# Changing a nanobody's side chains against a Corallibacter nuclear transport factor 2 family protein

The site on this target, a nuclear transport factor 2 family protein from Corallibacter, mixes aromatic and aliphatic side chains with several acids and a lysine. Nonpolar groups generally benefit from burial, while charged groups give up their water only at a cost. A binder, here a 118-residue nanobody, has to accommodate both.

Target sequence: MDSKSVVQNYYNSNIEEITGNLNTFFHEDCCLHWNSSKGFLVLGFKELETFFNDLSSSYKQIRTEISHLLQEDNFVTTRYTTYGNTIENEDEEIALAHYMSIWEVKEGKLYKGYEISQLADDYALKINSFAEIKI

Starting nanobody: QVKLEESGGGLVQAGGSLRLSCAASGSTSSRFPVGWFRQAPGKEREFVADIQPFSDDTYYADSVKGRFTIYRDNYKNTVYLQMNSLKPEDTAVYYCNAGSLVSTDDYWGQGTQVTVSS

Modelled complex:
Amino acid sequence: MDSKSVVQNYYNSNIEEITGNLNTFFHEDCCLHWNSSKGFLVLGFKELETFFNDLSSSYKQIRTEISHLLQEDNFVTTRYTTYGNTIENEDEEIALAHYMSIWEVKEGKLYKGYEISQLADDYALKINSFAEIKI
Amino acid sequence: QVKLEESGGGLVQAGGSLRLSCAASGSTSSRFPVGWFRQAPGKEREFVADIQPFSDDTYYADSVKGRFTIYRDNYKNTVYLQMNSLKPEDTAVYYCNAGSLVSTDDYWGQGTQVTVSS
Repeated sequence: MDSKSVVQNYYNSNIEEITGNLNTFFHEDCCLHWNSSKGFLVLGFKELETFFNDLSSSYKQIRTEISHLLQEDNFVTTRYTTYGNTIENEDEEIALAHYMSIWEVKEGKLYKGYEISQLADDYALKINSFAEIKI
Repeated sequence: QVKLEESGGGLVQAGGSLRLSCAASGSTSSRFPVGWFRQAPGKEREFVADIQPFSDDTYYADSVKGRFTIYRDNYKNTVYLQMNSLKPEDTAVYYCNAGSLVSTDDYWGQGTQVTVSS
């Protein structure tokens, strides 16, 4: 599976599938560098396990809408928005956050990640370009 | 759904100590960014301290550095604020806040009153 397909499969998977099969998606030596407005994080495999367990306890589902999916060698750049339904409000899908992510793929798995995110408040949703660009 | 419950406030003499607790429930994980804020009467709510998820890196407002310590017990899903060398200007309602890394979800406790008498 080429690197682009690896990353696309990850984003198309539901959180329960990722949580239950983390070693299918992530290299055991993986590391994600995440610049978010709530904190700057460095997450290895164990931290990602904790993160996905937390997500699956809070959200029924999270959907990723990709605007760009670009590959050079084993590096994949993705620009996307996440949408989700909380367990408390299963009938209401809301925008969660906008992302730019770069993943290095190794041995068919997500290996090194570099990510920045912006939370999707109402103002940001009205004046951003994520919905205007298709891949 | 995350619910936050603060406790540990009260009346204390200047120079004394208190420990505030922020207990989280309704989640199987307490790996949120958690902060303490305070609001004195007639003033805006101000940042006091926070603790980052995973790394447990801590940050403090200049006014409390060296006197206050924030720390986490992930087993109990509880964040603590140890307040030492309290001053009358520390008098405020103290609020616990838990944010989300993935959404604008923002959770606040009811607040706990801290009163420091001279």

Every structure and binding effect described here is predicted by computation, not measured. Residues are numbered sequentially along each chain, without an antibody numbering scheme. Each round makes changes to the incumbent, the best nanobody so far.

At the start, the nanobody's CDR3 loop sets Leu101 against target Trp34, Lys38, Leu41 and Phe51, and Val102 against target Phe51, Leu55 and Tyr59. Phe54 in CDR2 lies on target Leu43, Glu47, Thr50 and Phe51. CDR1 meets the target's helical residues Thr50 and Asp54, and framework Gln1 makes a backbone hydrogen bond with target Glu88.

1. S27N and S29G, both in CDR1, leave predicted affinity about the same, and the starting design remains the incumbent. Asn27, like the serine before it, only grazes target Asp54 and Ser57, and now Ser58 as well. Gly29 gives up the serine's contact with target Asp54, which suggests that this contact is worth little, unless the changes offset each other.

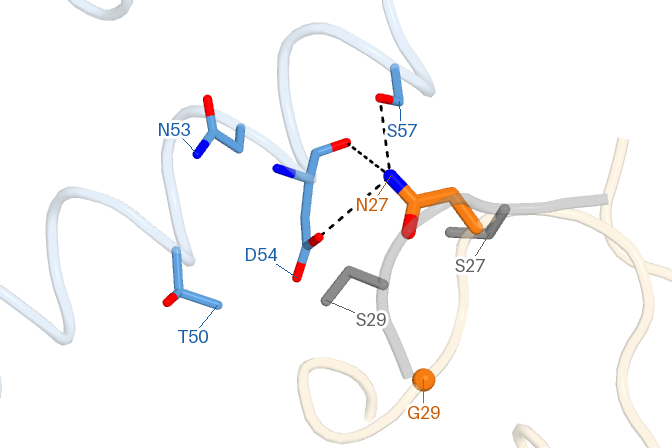
S27N and S29G near target Thr50, Asn53, Asp54 and Ser57, with old side chains in gray, new ones in orange and target residues in blue. Dashes in these pictures mark polar contacts in a single prediction; only those that persist from model to model count as bonds in the text.

2. With S29L and R31K in CDR1, predicted affinity decreases, and the pair is dropped. Leu29 loses touch with target Asp54, while Lys31 lies against that aspartate instead of target Thr50, where the arginine rested. Binder Asp106 gains a salt bridge to target Lys38, but binder Gln1 lets go of target Glu88. The losses may outweigh the gains, though neither change can be blamed alone.

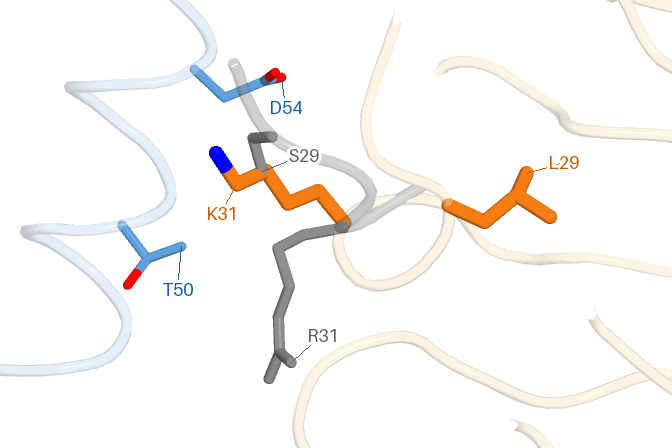
R31K and S29L with target Thr50 and Asp54.

3. S29R in CDR1 and S100Q in CDR3 decrease predicted affinity, so the incumbent stays. Arginine could in principle pair with target Asp54, yet it has less contact there than the serine had. Gln100 only brushes target Lys38, Ser58 and Tyr59. Long, flexible side chains that find no firm partner may offer little, but the contacts do not clearly explain the decline.

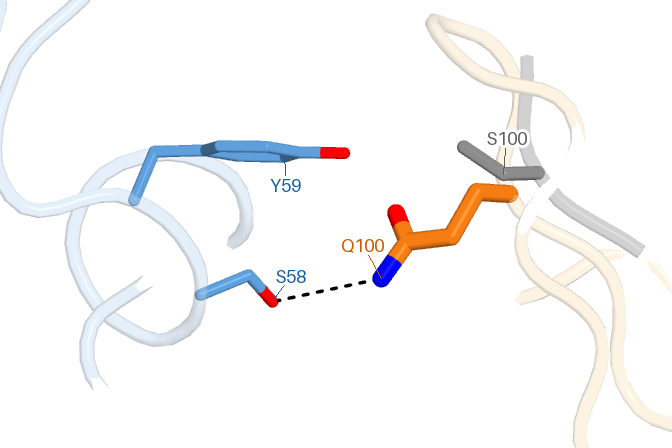
S100Q beside target Ser58 and Tyr59.

4. Combining F32R in CDR1 with V102F in CDR3 decreases predicted affinity, and neither is kept. Phe102 retains the valine's partners and also reaches target Trp34, Ile62 and Leu96. Binder position 32 has no stable contact before or after. The larger ring may crowd the site, or losing Phe32 may unsettle the nanobody's own loop. Wider contact does not guarantee a better prediction.

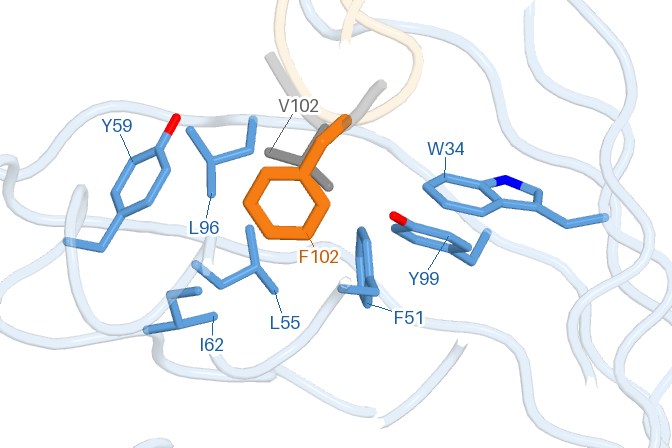
V102F among target Trp34, Phe51, Leu55, Tyr59, Ile62, Leu96 and Tyr99.

5. T28E in CDR1 is paired with S100Q in CDR3, and predicted affinity decreases. Neither threonine nor glutamate at position 28 engages the target steadily, and Gln100 stays as marginal as the serine. The bridge from binder Asp106 to target Lys38 forms, while binder Gln1 loses target Glu88. Both changes are discarded. S100Q has now accompanied two declines, although never on its own.

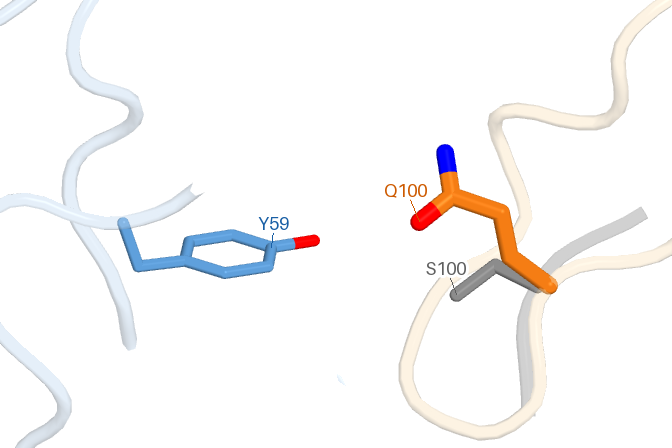
S100Q next to target Tyr59.

6. G99L and S103Y, both in CDR3, bring a large decrease in predicted affinity and are rejected. In the incumbent, Gly99 has no lasting target contact and Ser103 hydrogen-bonds to target Tyr59. The variant cannot be placed reliably on the target, so its contacts are unknown. Glycine may allow a loop shape that leucine cannot adopt, or tyrosine may be too bulky for the serine's place.

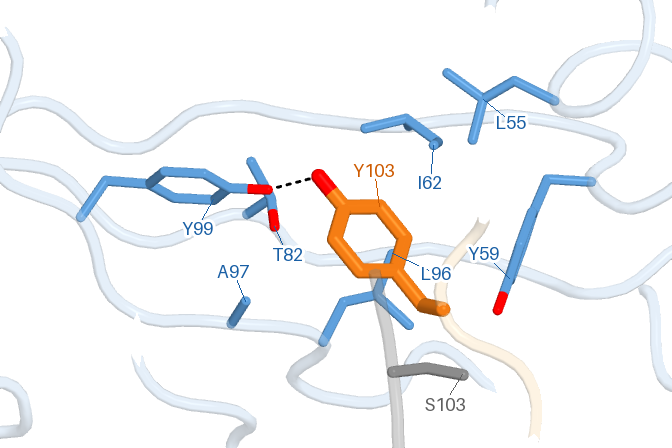
S103Y with target Leu55, Tyr59, Ile62, Thr82, Leu96, Ala97 and Tyr99.

7. With R31L in CDR1 and T104S in CDR3, predicted affinity increases, and this variant becomes the incumbent. Where Arg31 rested on target Thr50, Leu31 nestles against target Phe51, Asp54 and Leu55. Neighboring binder Ser30 gains hydrogen bonding to target Asp54, and binder Phe54 reaches target Leu41. Ser104 touches target Leu119 and Asp121 more lightly than threonine did. Covering nonpolar helix surface with leucine is a plausible source of the gain, though the changes are not tested separately.

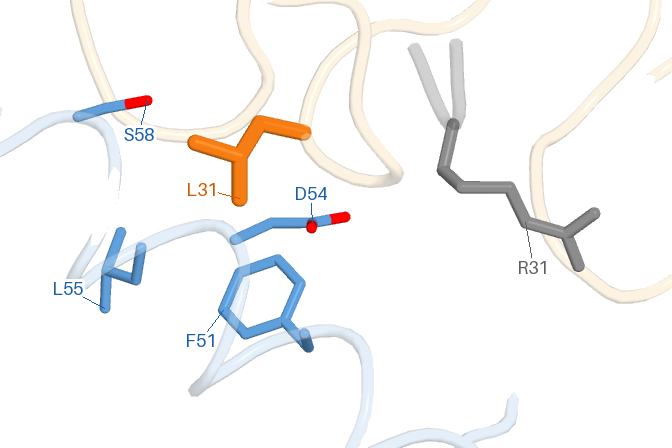
R31L with target Phe51, Asp54, Leu55 and Ser58, the old binder superimposed on the new pose.

8. P33L in CDR1 and F54Y in CDR2 increase predicted affinity, and both are carried forward. Leu33 contacts target Lys38, as proline did, and Tyr54 keeps the phenylalanine's place on target Leu41, Leu43, Glu47, Thr50 and Phe51. Since the partners are unchanged, they do not explain the gain. Leucine may better cover the lysine's hydrocarbon stem, and a ring bearing a hydroxyl may suit a partly polar patch.

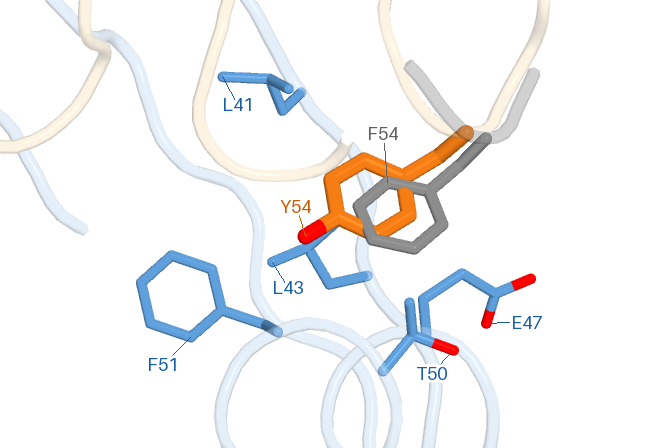
F54Y against target Leu41, Leu43, Glu47, Thr50 and Phe51.

9. L33D in CDR1 and G99E in CDR3 decrease predicted affinity, leaving the incumbent in place. Both acids contact target Lys38, and Glu99 forms a salt bridge with it where glycine hardly reached. Meanwhile binder Tyr54 loses contact with target Leu41 and Thr50. The ion pair may not repay that loss and the cost of stripping water from the carboxylates. As in round 6, replacing Gly99 could also strain the loop.

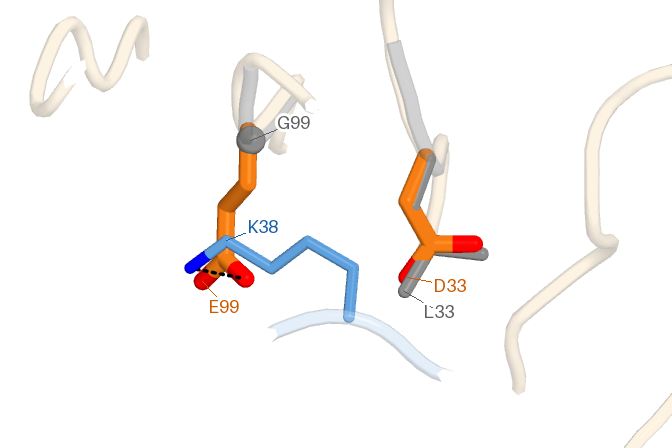
L33D and G99E around target Lys38.

10. S29L and S30G in CDR1 come with Q52L in CDR2, and predicted affinity increases, so all three join the incumbent. The changed residues themselves touch the target less. Leu29 has no persistent partner, Gly30 gives up the serine's hydrogen bonding to target Asp54, and Leu52 skims target Lys38, Gly39 and Phe40, much as glutamine did. Elsewhere, binder Ser27 gains a hydrogen bond to target Ser58, and binder Tyr54 gains one to target Asp54 while leaving Leu41. The benefit may be indirect, arising from how the loops settle.

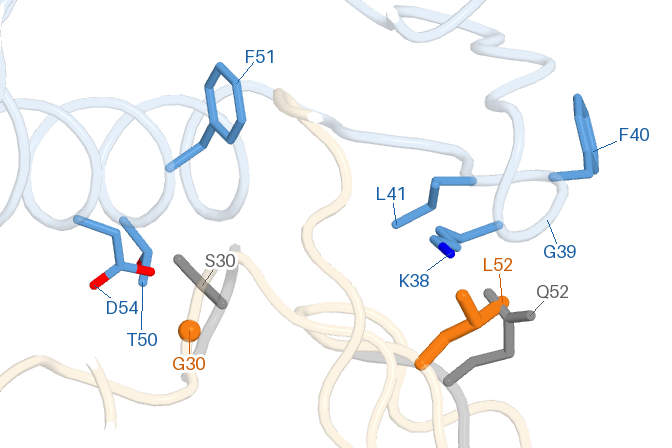
Q52L and S30G with target Lys38, Gly39, Phe40, Leu41, Thr50, Phe51 and Asp54.

11. After L33V in CDR1 and L52V in CDR2, predicted affinity decreases, and the leucines stay. Val33 still meets target Lys38, and Val52 now sits against target Leu41. However, binder Ser27 loses its hydrogen bond to target Ser58, and binder Thr28 and Leu101 lose their contacts with target Asp54 and Lys38, respectively. Valine is shorter and branches closer to the backbone, which may shift the surrounding loops.

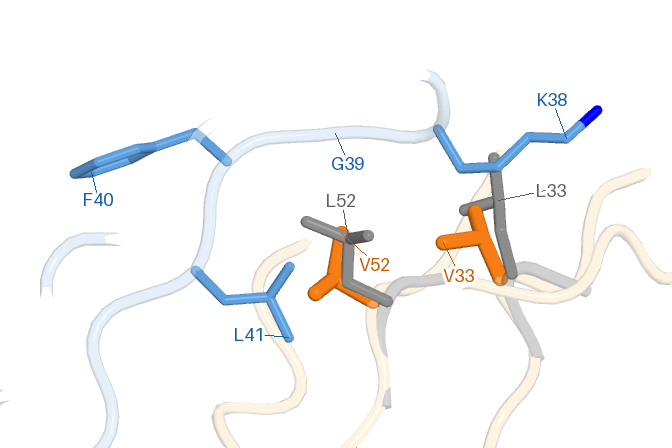
L52V and L33V near target Lys38, Gly39, Phe40 and Leu41.

12. L31G in CDR1 and L52F in CDR2 decrease predicted affinity and are set aside. Gly31 makes a backbone hydrogen bond to target Asp54 but has no side chain to cover target Phe51 and Leu55. Phe52 lies more closely on target Lys38 and Gly39 than leucine did, while CDR3 loses contacts with target Tyr59 and Leu96. Read with round 7, this suggests that nonpolar bulk at binder position 31 matters.

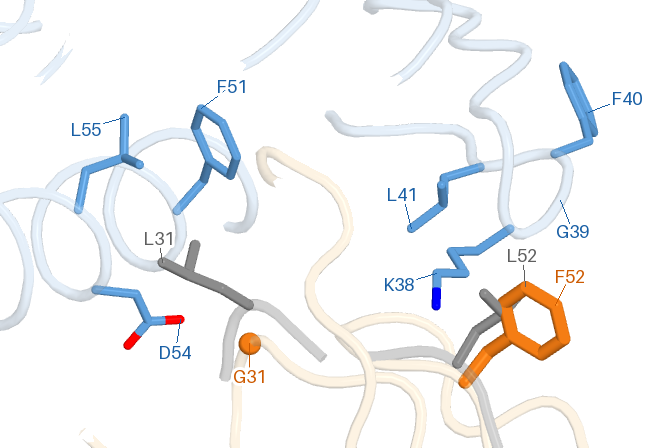
L31G and L52F with target Lys38, Gly39, Phe40, Leu41, Phe51, Asp54 and Leu55.

13. Y54E in CDR2, together with S100F and S104G in CDR3, decreases predicted affinity sharply, and none is retained. Glu54 loses the tyrosine's contact with target Thr50 and Phe51 and its hydrogen bond to target Asp54. It remains beside target Leu43 and Glu47, where like charges may repel. Phe100 gains contact with target Tyr59, and Gly104 no longer rests on target Asp121. Trading a ring for an acid is a likely cost, though the other changes may contribute.

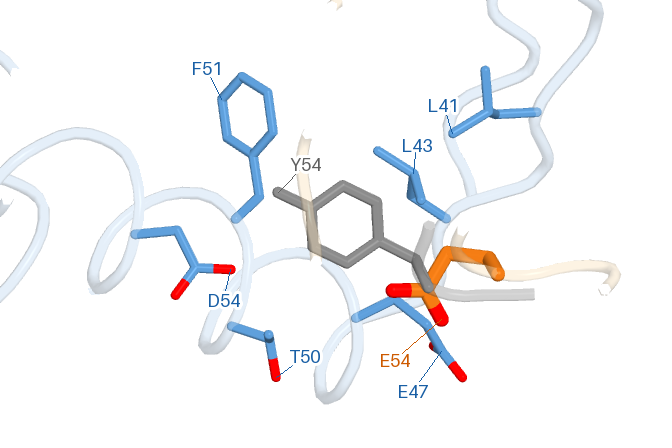
Y54E among target Leu41, Leu43, Glu47, Thr50, Phe51 and Asp54.

14. L52I and P53V in CDR2, with S103Y in CDR3, produce a large decrease in predicted affinity, so the incumbent stands. Ile52 settles on target Leu41, while Val53 loses the proline's faint contact there. Tyr103 extends beyond the serine's partner, target Leu96, to Ile94 and Ala95. Binder Tyr54 loses its hydrogen bond to target Asp54, and binder Leu101 leaves target Trp34. Both variants carrying Tyr103 fare very poorly, hinting that its bulk displaces CDR3, but each also replaces a glycine or proline that may shape a loop.

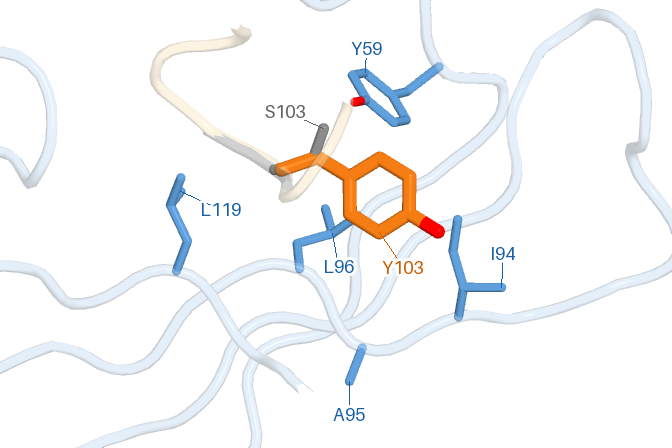
S103Y beside target Tyr59, Ile94, Ala95, Leu96 and Leu119.

15. With L101W and V102S in CDR3, predicted affinity decreases steeply, and both are dropped. Trp101 keeps the leucine's partners and spreads onto target Ser36, Gly39 and Phe40. Ser102, however, loses target Phe51 and scarcely reaches Leu55 and Tyr59, and CDR1 gives up contacts with target Ser58 and Asp54. A small hydroxyl group probably suits this nonpolar patch poorly, and the large indole may also shift the binder.

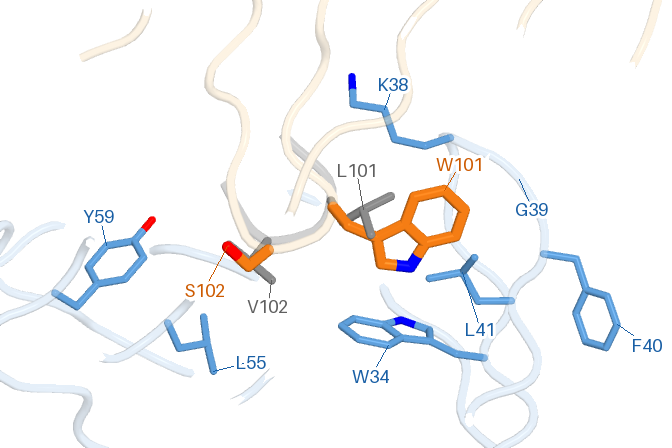
L101W and V102S with target Trp34, Lys38, Gly39, Phe40, Leu41, Leu55 and Tyr59.

16. S27T and G30E, both in CDR1, decrease predicted affinity and are not adopted. Thr27 retains a hydroxyl but loses the serine's hydrogen bond to target Ser58. Glu30 presses a negative charge against target Asp54, which glycine only grazed, so repulsion is a reasonable inference. Binder Gln1 also loses its hydrogen bond to target Glu88, and binder Thr28 its contact with target Asp54.

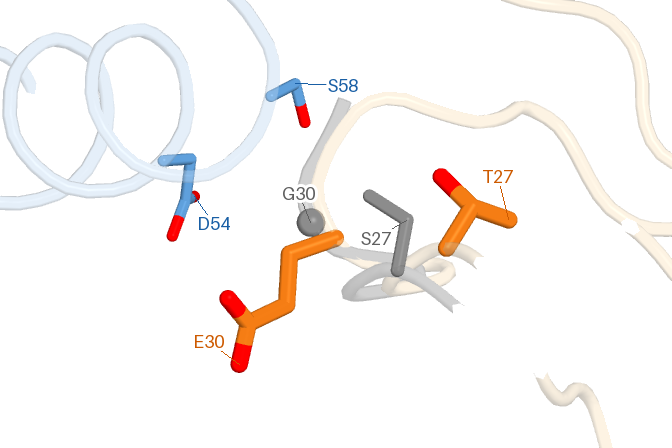
G30E and S27T near target Asp54 and Ser58.

The best design overall is the incumbent from round 10. It carries S29L, S30G, R31L, P33L, Q52L, F54Y and T104S. Its predicted affinity is far higher than that of the starting nanobody, and its interface is modelled with confidence.

Final nanobody: QVKLEESGGGLVQAGGSLRLSCAASGSTLGLFLVGWFRQAPGKEREFVADILPYSDDTYYADSVKGRFTIYRDNYKNTVYLQMNSLKPEDTAVYYCNAGSLVSSDDYWGQGTQVTVSS

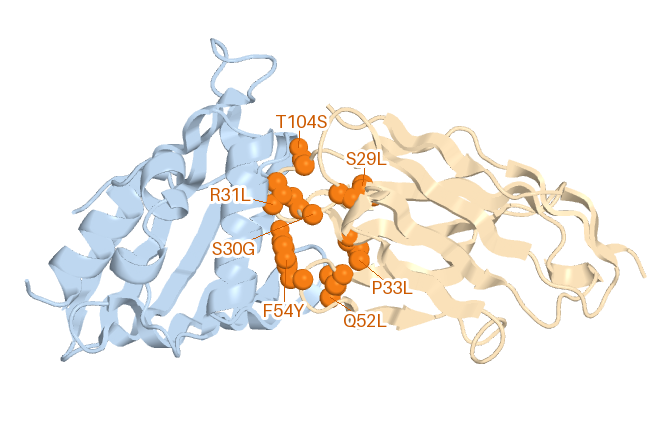
The final complex, with the target in pale blue, the binder in pale orange and side chains that differ from the start as orange spheres.

The predictions favor a binder that covers the target's nonpolar surface with moderately sized aliphatic side chains. Leu31 and Val102 share target Phe51 and Leu55, Leu101 lies on target Trp34, Lys38 and Leu41, and Leu33 also meets target Lys38. Binder position 54 favors an aromatic ring, with tyrosine able to hydrogen-bond to target Asp54. Around this core, the favored design keeps small residues: Ser27 for its hydrogen bond to target Ser58, glycine at positions 30 and 99, and serine at 100, 103 and 104.

The predictions disfavor variants with acids at binder positions 30, 33, 54 or 99, added bulk in CDR3, or the loss of nonpolar side chains at 31 or 102. Because changes come in groups, these are patterns, not isolated effects. A salt bridge to target Lys38 is not enough reason to accept a change, since every variant that gains one has lower predicted affinity than its incumbent.